# Fitting a minibinder to the helices of bacterioferritin

A phenylalanine ring juts from one helix of bacterioferritin, an iron-storage protein, here from Actinomycetota. Around it lies a strip of methionines and branched hydrophobic side chains, edged by loops and acidic residues. This surface is the target for a 79-residue minibinder with three helices.

Target sequence: MNGDPRIIEMLNESLTAELTAVNQYFIASKMADDWSYSKLAKEYYDESIDEMKHAETIIDRILFLDGVPNMQRLFPVEVGESLIEQFQLNYEMEKRAVLRYRAGSALCHEASDPGTRNLLEALLKSEEHHVDDAEAELANLDQIGEKLWLAKWV

Starting binder sequence: SEEAERQIKEAFRALRRARRRLRRAEREGASEEEIERLRREEHRKARRLLVLHARQQGFQEGGSEEEREEAWEELEKSQ

Every structure and binding outcome here comes from computation, with no experimental measurement behind it. Each candidate makes two substitutions in the running best, which is initially the starting binder.

## 1. Asparagine at 46, isoleucine at 53

Helix 2 gets asparagine in place of Ala46, whose backbone hydrogen-bonds to target Asn23, and isoleucine in place of His53, which lies against target Phe26 and Met52 and hydrogen-bonds to Ser48. When this pair enters the running best, predicted binding is greatly weakened.

No reliable bound arrangement emerges. Isoleucine cannot supply histidine's ring or hydrogen bond, and asparagine may crowd a close approach.

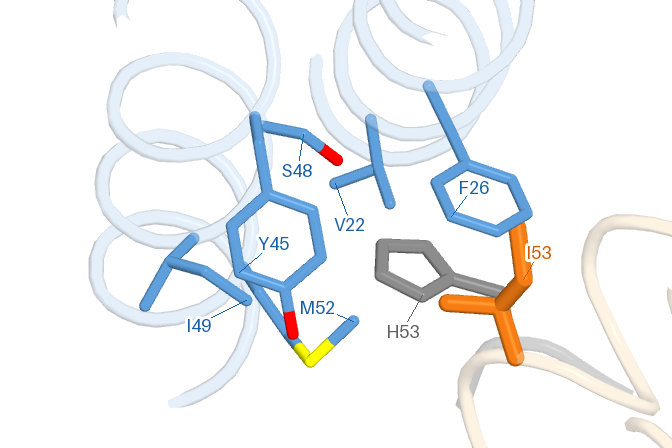
Isoleucine (orange) in place of His53 (gray), overlaid on the earlier pose near target Phe26, Ser48 and Met52 (blue). Throughout, dashed lines are the polar contacts of just the one model drawn; the text counts only contacts that most of the models share.

## 2. Lysine at 59, tyrosine at 62

The binder's loop takes lysine in place of Phe59 and tyrosine in place of Gly62. The phenylalanine nestles among target Leu19, Met52, Ala55, Glu56 and Ile59, while the glycine has no lasting partner. In summary, the prediction is a large setback.

The binder's position becomes uncertain. A charged lysine probably suits this largely nonpolar patch poorly, and the loop may also miss glycine's flexibility.

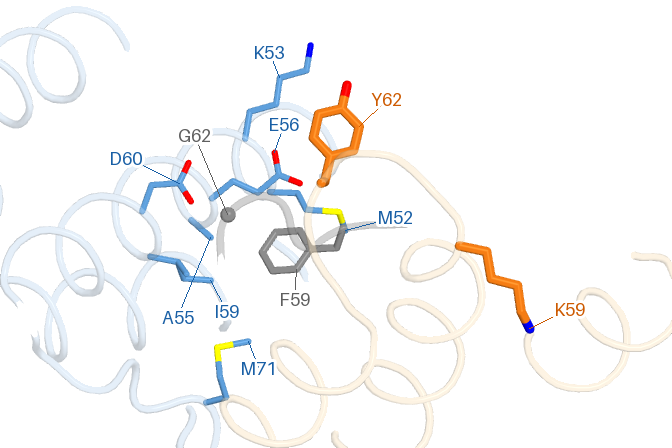
Lysine and tyrosine in place of Phe59 and Gly62, overlaid near target Met52, Glu56 and Ile59.

## 3. Isoleucine at 12, aspartate at 47

Helix 1 gets isoleucine in place of Phe12, which rests on target Lys30 and Met31. Helix 2 gets aspartate in place of Arg47, which hydrogen-bonds to the backbone of target Gln72. With both present, the binder's hold is expected to loosen sharply.

The modelled complex is too uncertain to read. Both new side chains are shorter, so lost reach is a plausible cause.

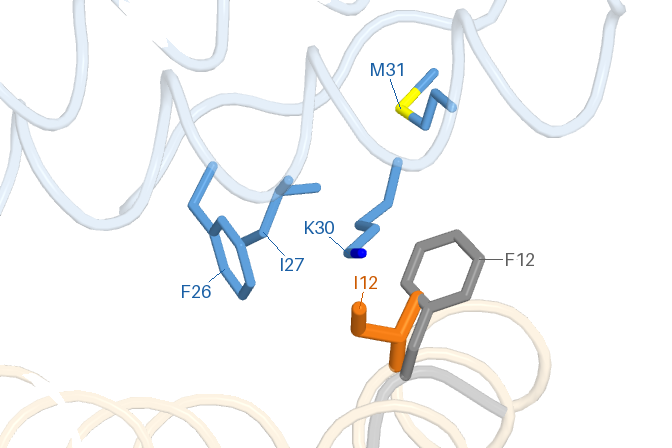
Isoleucine in place of Phe12, overlaid near target Phe26, Lys30 and Met31.

## 4. Asparagine at 46, tyrosine at 72

Asparagine in place of Ala46, beside target Asn23, now comes with tyrosine in place of Trp72, a helix 3 residue that leans on target Met71. Given these substitutions, the binder is predicted to bind far worse.

It finds no convincing placement. Both candidates with Asn46 share this fate, which hints at limited room there, though neither tests it alone.

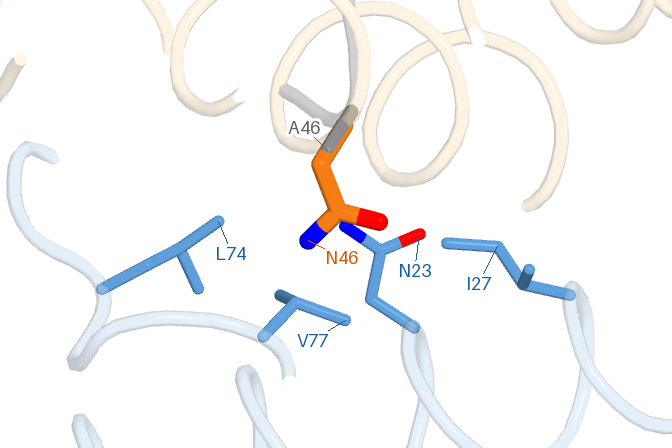
Asparagine in place of Ala46, overlaid near target Asn23, Ile27 and Val77.

## 5. Threonine at 74, tyrosine at 75

Helix 3 takes threonine in place of Glu74, which only grazes target Gln72, and tyrosine in place of Leu75, which sits against target Met71 and Gln72. The pair renders the binder much less potent in the prediction.

There are no trustworthy contacts to explain why. Tyrosine may be too bulky against the target's loop, and threonine tends to destabilize helices.

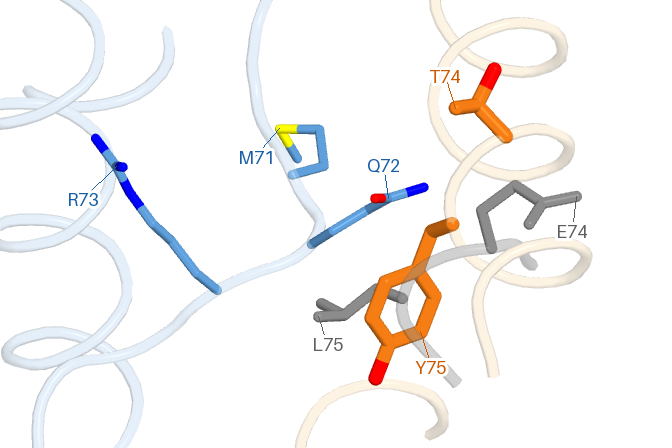
Threonine and tyrosine in place of Glu74 and Leu75, overlaid near target Met71, Gln72 and Arg73.

## 6. Alanine at 19, serine at 61

Helix 1 gets alanine in place of Arg19, which touches target Val79 and hydrogen-bonds to its backbone. The loop gets serine in place of Glu61, which skims target Glu56 and Asp60. Next to the running best, this variant is predicted to bind far better, and it takes over.

Binder Ala19 still touches target Val79, without the hydrogen bond, and Ser61 settles against target Ile59. Removing a negative charge near two acidic residues probably relieves repulsion, although the alanine may contribute too.

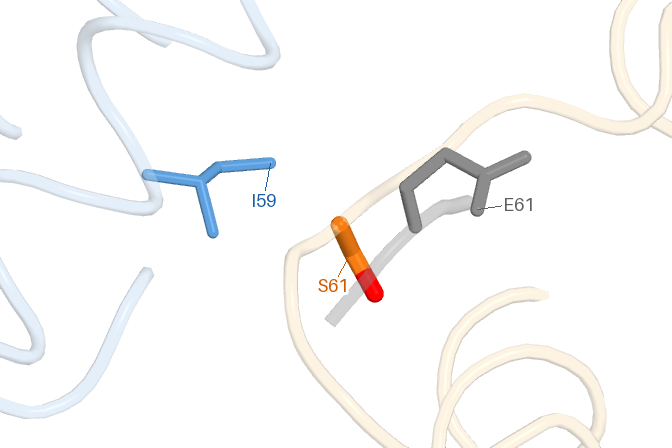
Serine in place of Glu61 beside target Ile59, with the old binder overlaid on the new pose.

## 7. Phenylalanine at 50, lysine at 57

Helix 2 takes phenylalanine in place of Leu50, which fits among target Val22, Asn23 and Leu74, and lysine in place of Gln57, which hydrogen-bonds to target Tyr45 and touches Ile49 and Met52. The computed verdict is a major setback.

Lys57 keeps the glutamine's partners. Phe50 meets target Leu19 and Val22 but leaves Asn23 and Leu74, while binder Ala71 and Trp72 lose target Met71. The larger ring may be nudging helix 3 out of position.

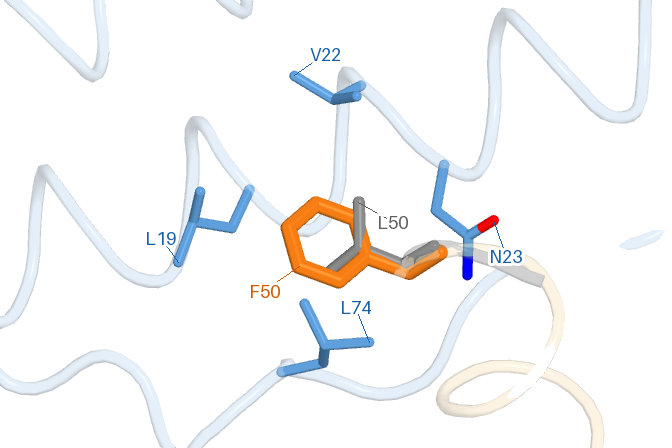
Phenylalanine in place of Leu50, with target Leu19, Val22, Asn23 and Leu74.

## 8. Glycine at 50, methionine at 60

This candidate has glycine in place of Leu50, in the same niche, and methionine in place of loop residue Gln60, whose backbone hydrogen-bonds to target Glu56. Provided both are present, the modelled grip loosens greatly.

Met60 keeps the backbone bond and reaches target Ile59, but Gly50 merely brushes target Asn23, and binder Ala71 and Trp72 again lose target Met71. Glycine likely leaves a gap and makes helix 2 less stable.

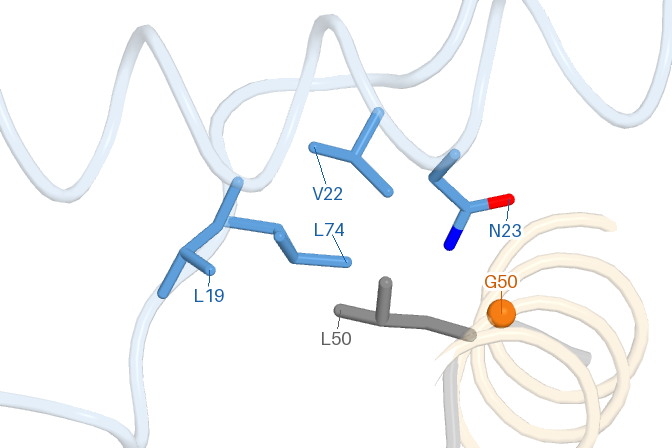
Glycine in place of Leu50, with target Val22, Asn23 and Leu74.

## 9. Glutamine at 50 and 75

Glutamine goes in place of both Leu50, next to target Val22, Asn23 and Leu74, and Leu75, next to target Met71 and Gln72. If the binder is given this pair, it is expected to bind much worse.

Its placement is no longer dependable. Polar amides are costly to bury without hydrogen-bond partners, which could be the trouble at either position.

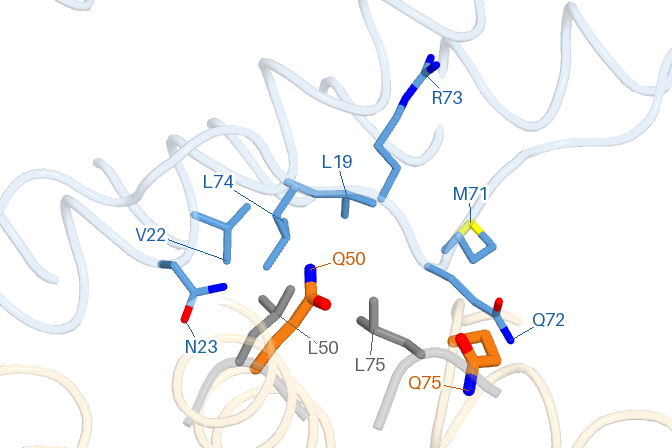
Glutamines in place of Leu50 and Leu75, with target Val22, Met71, Gln72 and Leu74.

## 10. Serine at 50, threonine at 53

Helix 2 receives serine in place of Leu50 and threonine in place of His53, neighbors that together cover target Val22, Leu74, Phe26 and Met52. These substitutions leave the binder far weaker in predicted binding.

No well-defined complex results. Two small hydroxyl-bearing side chains probably cannot fill the hydrophobic middle of the site.

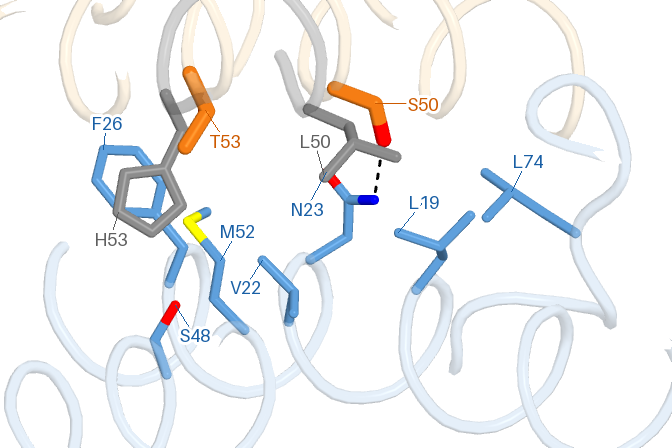
Serine and threonine in place of Leu50 and His53, with target Val22, Phe26 and Met52.

## 11. Leucine at 54 and 63

Leucine goes in place of Ala54 on helix 2, which hardly reaches target Met52, and in place of Gly63 in the loop, which has no consistent contact. Compared with the running best, the variant is computed to bind better, so both leucines are carried forward.

Leu54 now presses on target Met52, and binder Leu63 meets target Ile59 and the target's own Leu63. The backbone of binder Gly62 also gains a hydrogen bond to target Asp60. Covering more hydrophobic surface is the likely benefit.

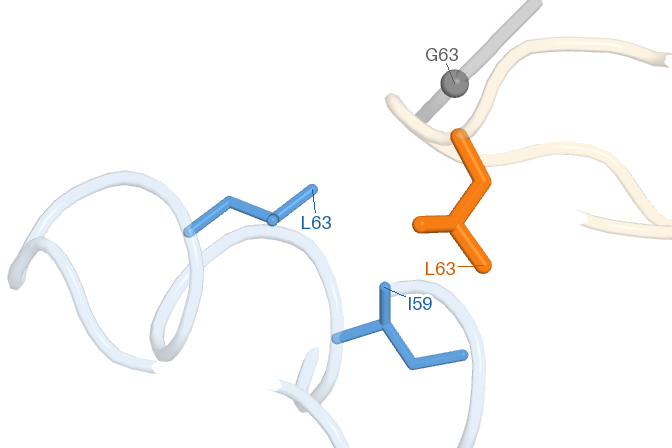
Leucine in place of binder Gly63, with target Ile59 and Leu63.

## 12. Tyrosine at 16, histidine at 59

Helix 1 gets tyrosine in place of Arg16, currently against target Met31. The loop gets histidine in place of Phe59, which touches target Met52, Ala55, Glu56 and Ile59. When these are introduced, predicted binding weakens.

Tyr16 touches target Met31 and Val79, but His59 finds no stable partner. The binder shifts, and its Arg23 loses a salt bridge to target Glu81. A smaller, more polar ring seems a poor anchor for the loop.

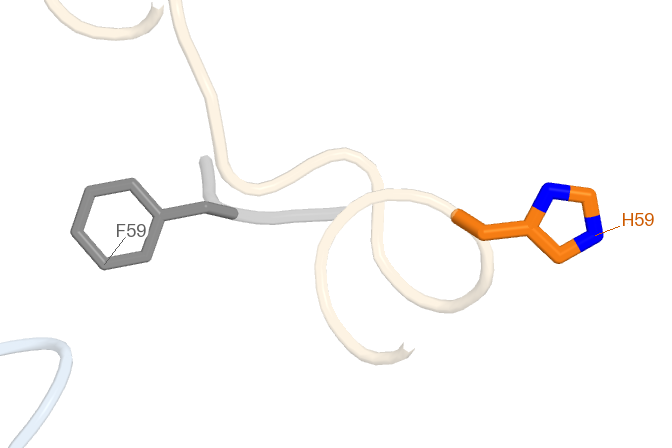
Histidine in place of Phe59, with the old binder overlaid on the new pose.

## 13. Arginine at 53, leucine at 59

Here arginine stands in place of His53 and leucine in place of Phe59, exchanging two rings that both border target Met52. The predicted result is a setback.

Arg53 preserves histidine's contacts with target Phe26, Met52 and Ser48, whereas Leu59 retains only target Glu56. Hydrophobicity alone may be insufficient at 59, though binder Arg23 also loses its salt bridge to target Glu81.

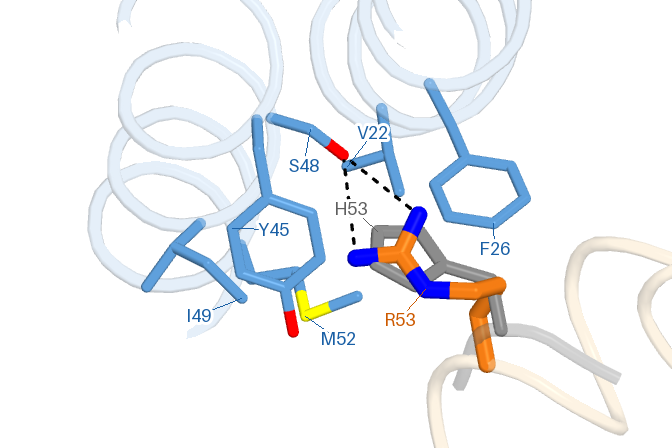
Arginine in place of His53, with target Phe26, Ser48 and Met52.

## 14. Arginine at 50, methionine at 75

This candidate puts arginine in place of Leu50, among target Val22, Asn23 and Leu74, and methionine in place of Leu75, now against target Gln72. With the pair present, the binder's hold is expected to slacken severely.

Arg50 trades target Val22 for Leu19, and Met75 trades target Gln72 for Met71. Contact persists, but placing a charge in a mostly nonpolar niche is probably expensive.

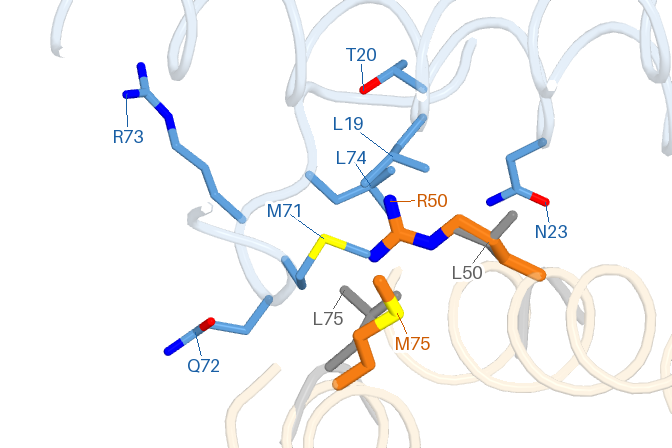
Arginine and methionine in place of Leu50 and Leu75, with target Leu19, Asn23, Met71 and Leu74.

## 15. Arginine at 61, tyrosine at 62

The loop takes arginine in place of Ser61, which touches target Ile59, and tyrosine in place of Gly62, whose backbone bonds to target Asp60. Given these, the binder is predicted to bind worse.

Arg61 forms a salt bridge with target Glu56, and Tyr62 lies on target Ile59 and Met71. However, the backbone hydrogen bonds from binder positions 60 and 62 disappear, and binder Leu63 leaves target Ile59. Attractive side-chain contacts apparently fail to repay a disturbed loop.

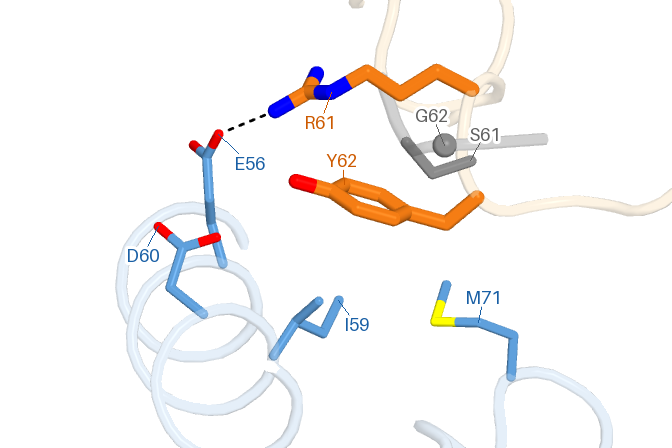
Arginine and tyrosine in place of Ser61 and Gly62, overlaid near target Glu56, Ile59, Asp60 and Met71.

## 16. Histidine at 19, phenylalanine at 42

Helix 1 gets histidine in place of Ala19, which touches target Val79. Helix 2 gets phenylalanine in place of Glu42, at the fringe of target Val77 and Val79. Together they render the binder more potent in the prediction, and this becomes the running best.

Both rings rest on target Val79, and His19 hydrogen-bonds to its backbone. The original arginine made such a bond too, so the gain may owe more to enclosing the valine. The two contributions cannot be separated.

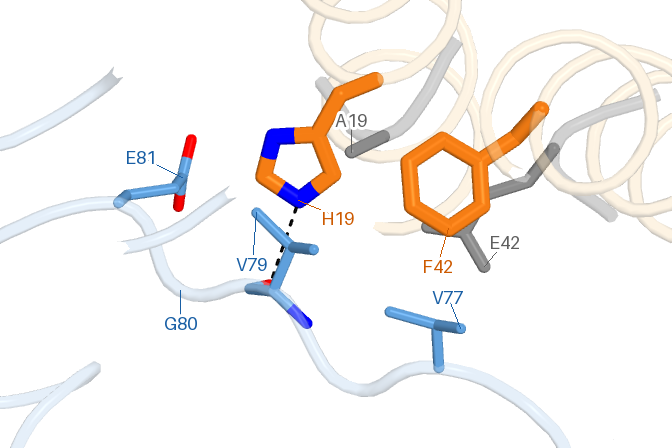
Histidine and phenylalanine in place of Ala19 and Glu42, with target Val77 and Val79.

## 17. Leucine at 43, lysine at 54

Helix 2 takes leucine in place of His43, which lies on target Pro76, and lysine in place of Leu54, on target Met52. Beside the running best, this variant is modelled to bind far worse.

Leu43 makes only glancing contact around target Pro76. Lys54 still reaches target Met52, but binder Leu50 loses target Leu74, and Phe59 loses target Ala55 and Ile59. The cost may come partly from unseating these unchanged residues.

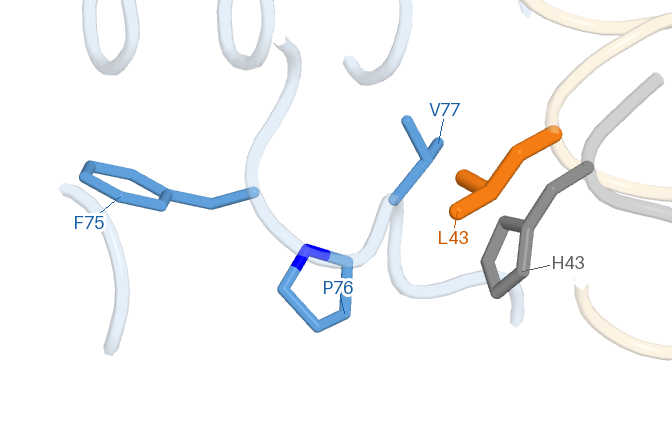
Leucine in place of His43, with target Phe75, Pro76 and Val77.

## 18. Valine at 54, aspartate at 59

Valine goes in place of Leu54, against target Met52, and aspartate in place of Phe59, against target Met52, Ala55, Glu56 and Ile59. Once both are introduced, computed binding falls steeply.

The binder has no clear resting place. Aspartate likely gives up hydrophobic packing while repelling target Glu56, and valine suits a helix less well than leucine.

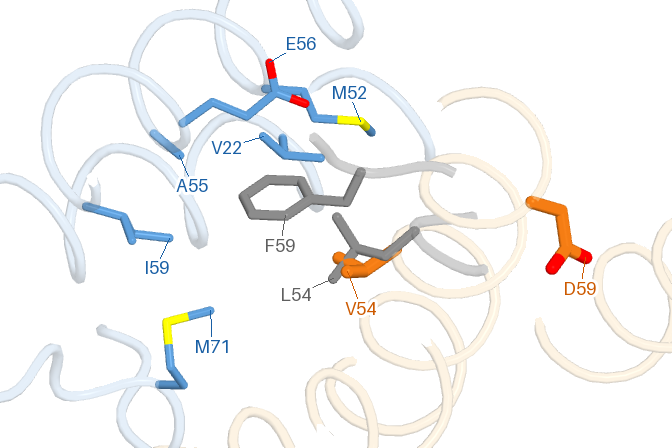
Valine and aspartate in place of Leu54 and Phe59, overlaid near target Met52, Glu56 and Ile59.

## 19. Glutamate at 27, phenylalanine at 53

Helix 1 gets glutamate in place of Arg27, which forms a salt bridge with target Glu81. Helix 2 gets phenylalanine in place of His53, the partner of target Phe26, Met52 and Ser48. In sum, the predicted change is about neutral, and the running best stays.

Phe53 loses the hydrogen bond but spreads across target Val22, Phe26, Tyr45, Ser48, Ile49 and Met52. Glu27 sits near the like-charged target Glu81. Broader packing may offset repulsion, or both effects may be small.

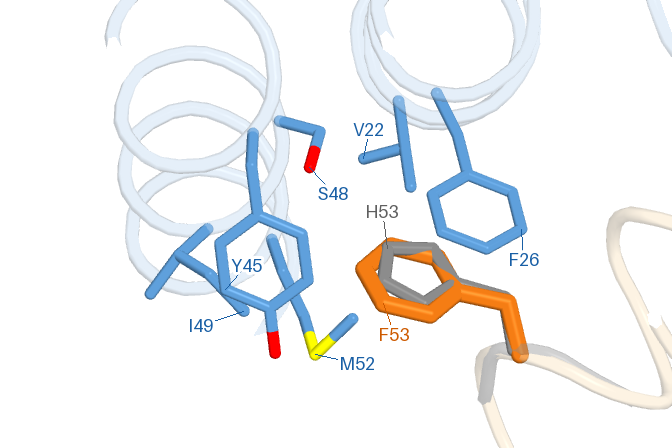
Phenylalanine in place of His53, with target Phe26, Tyr45, Ser48 and Met52.

## What this target wants

The best design overall is candidate 16, predicted to bind far better than the start, with a confidently modelled interface. It carries His19, Phe42, Leu54, Ser61 and Leu63.

Final binder sequence: SEEAERQIKEAFRALRRAHRRLRRAEREGASEEEIERLRREFHRKARRLLVLHLRQQGFQSGLSEEEREEAWEELEKSQ

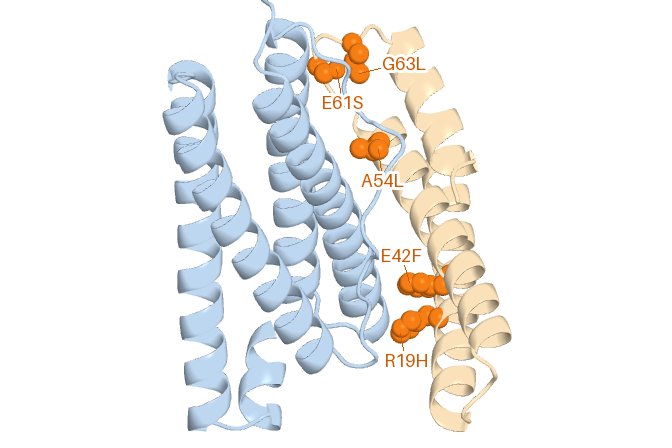
The final complex, with the target pale blue, the binder pale orange and side chains that differ from the start as orange spheres.

Because substitutions come in pairs, preferences at single positions are inferences. At the center, the predictions favor a medium aliphatic side chain, Leu50, among target Val22, Asn23 and Leu74, and a nonpolar ring, Phe59, between target Met52 and Ile59. Every candidate that replaces either fares worse. Binder position 53 appears to need reach across target Phe26 and Met52, which histidine provides and phenylalanine may match. A small Ala46 is favored beside target Asn23.

Around that center, the predictions favor hydrophobic cover: Leu54 on target Met52, binder Leu63 on target Ile59, and rings at 19 and 42 around target Val79. They also support keeping binder Phe12, His43, Arg47, Trp72 and Leu75, with less evidence for each. In the binder's loop, small residues at 61 and 62 seem to let the backbone hydrogen-bond to target Glu56 and Asp60.

The predictions argue against polar, tiny or bulky replacements at 50, short branched side chains at 53, and negative charge facing the target's acidic edge. They also caution against gaining a side-chain contact at the expense of the loop's backbone hydrogen bonds.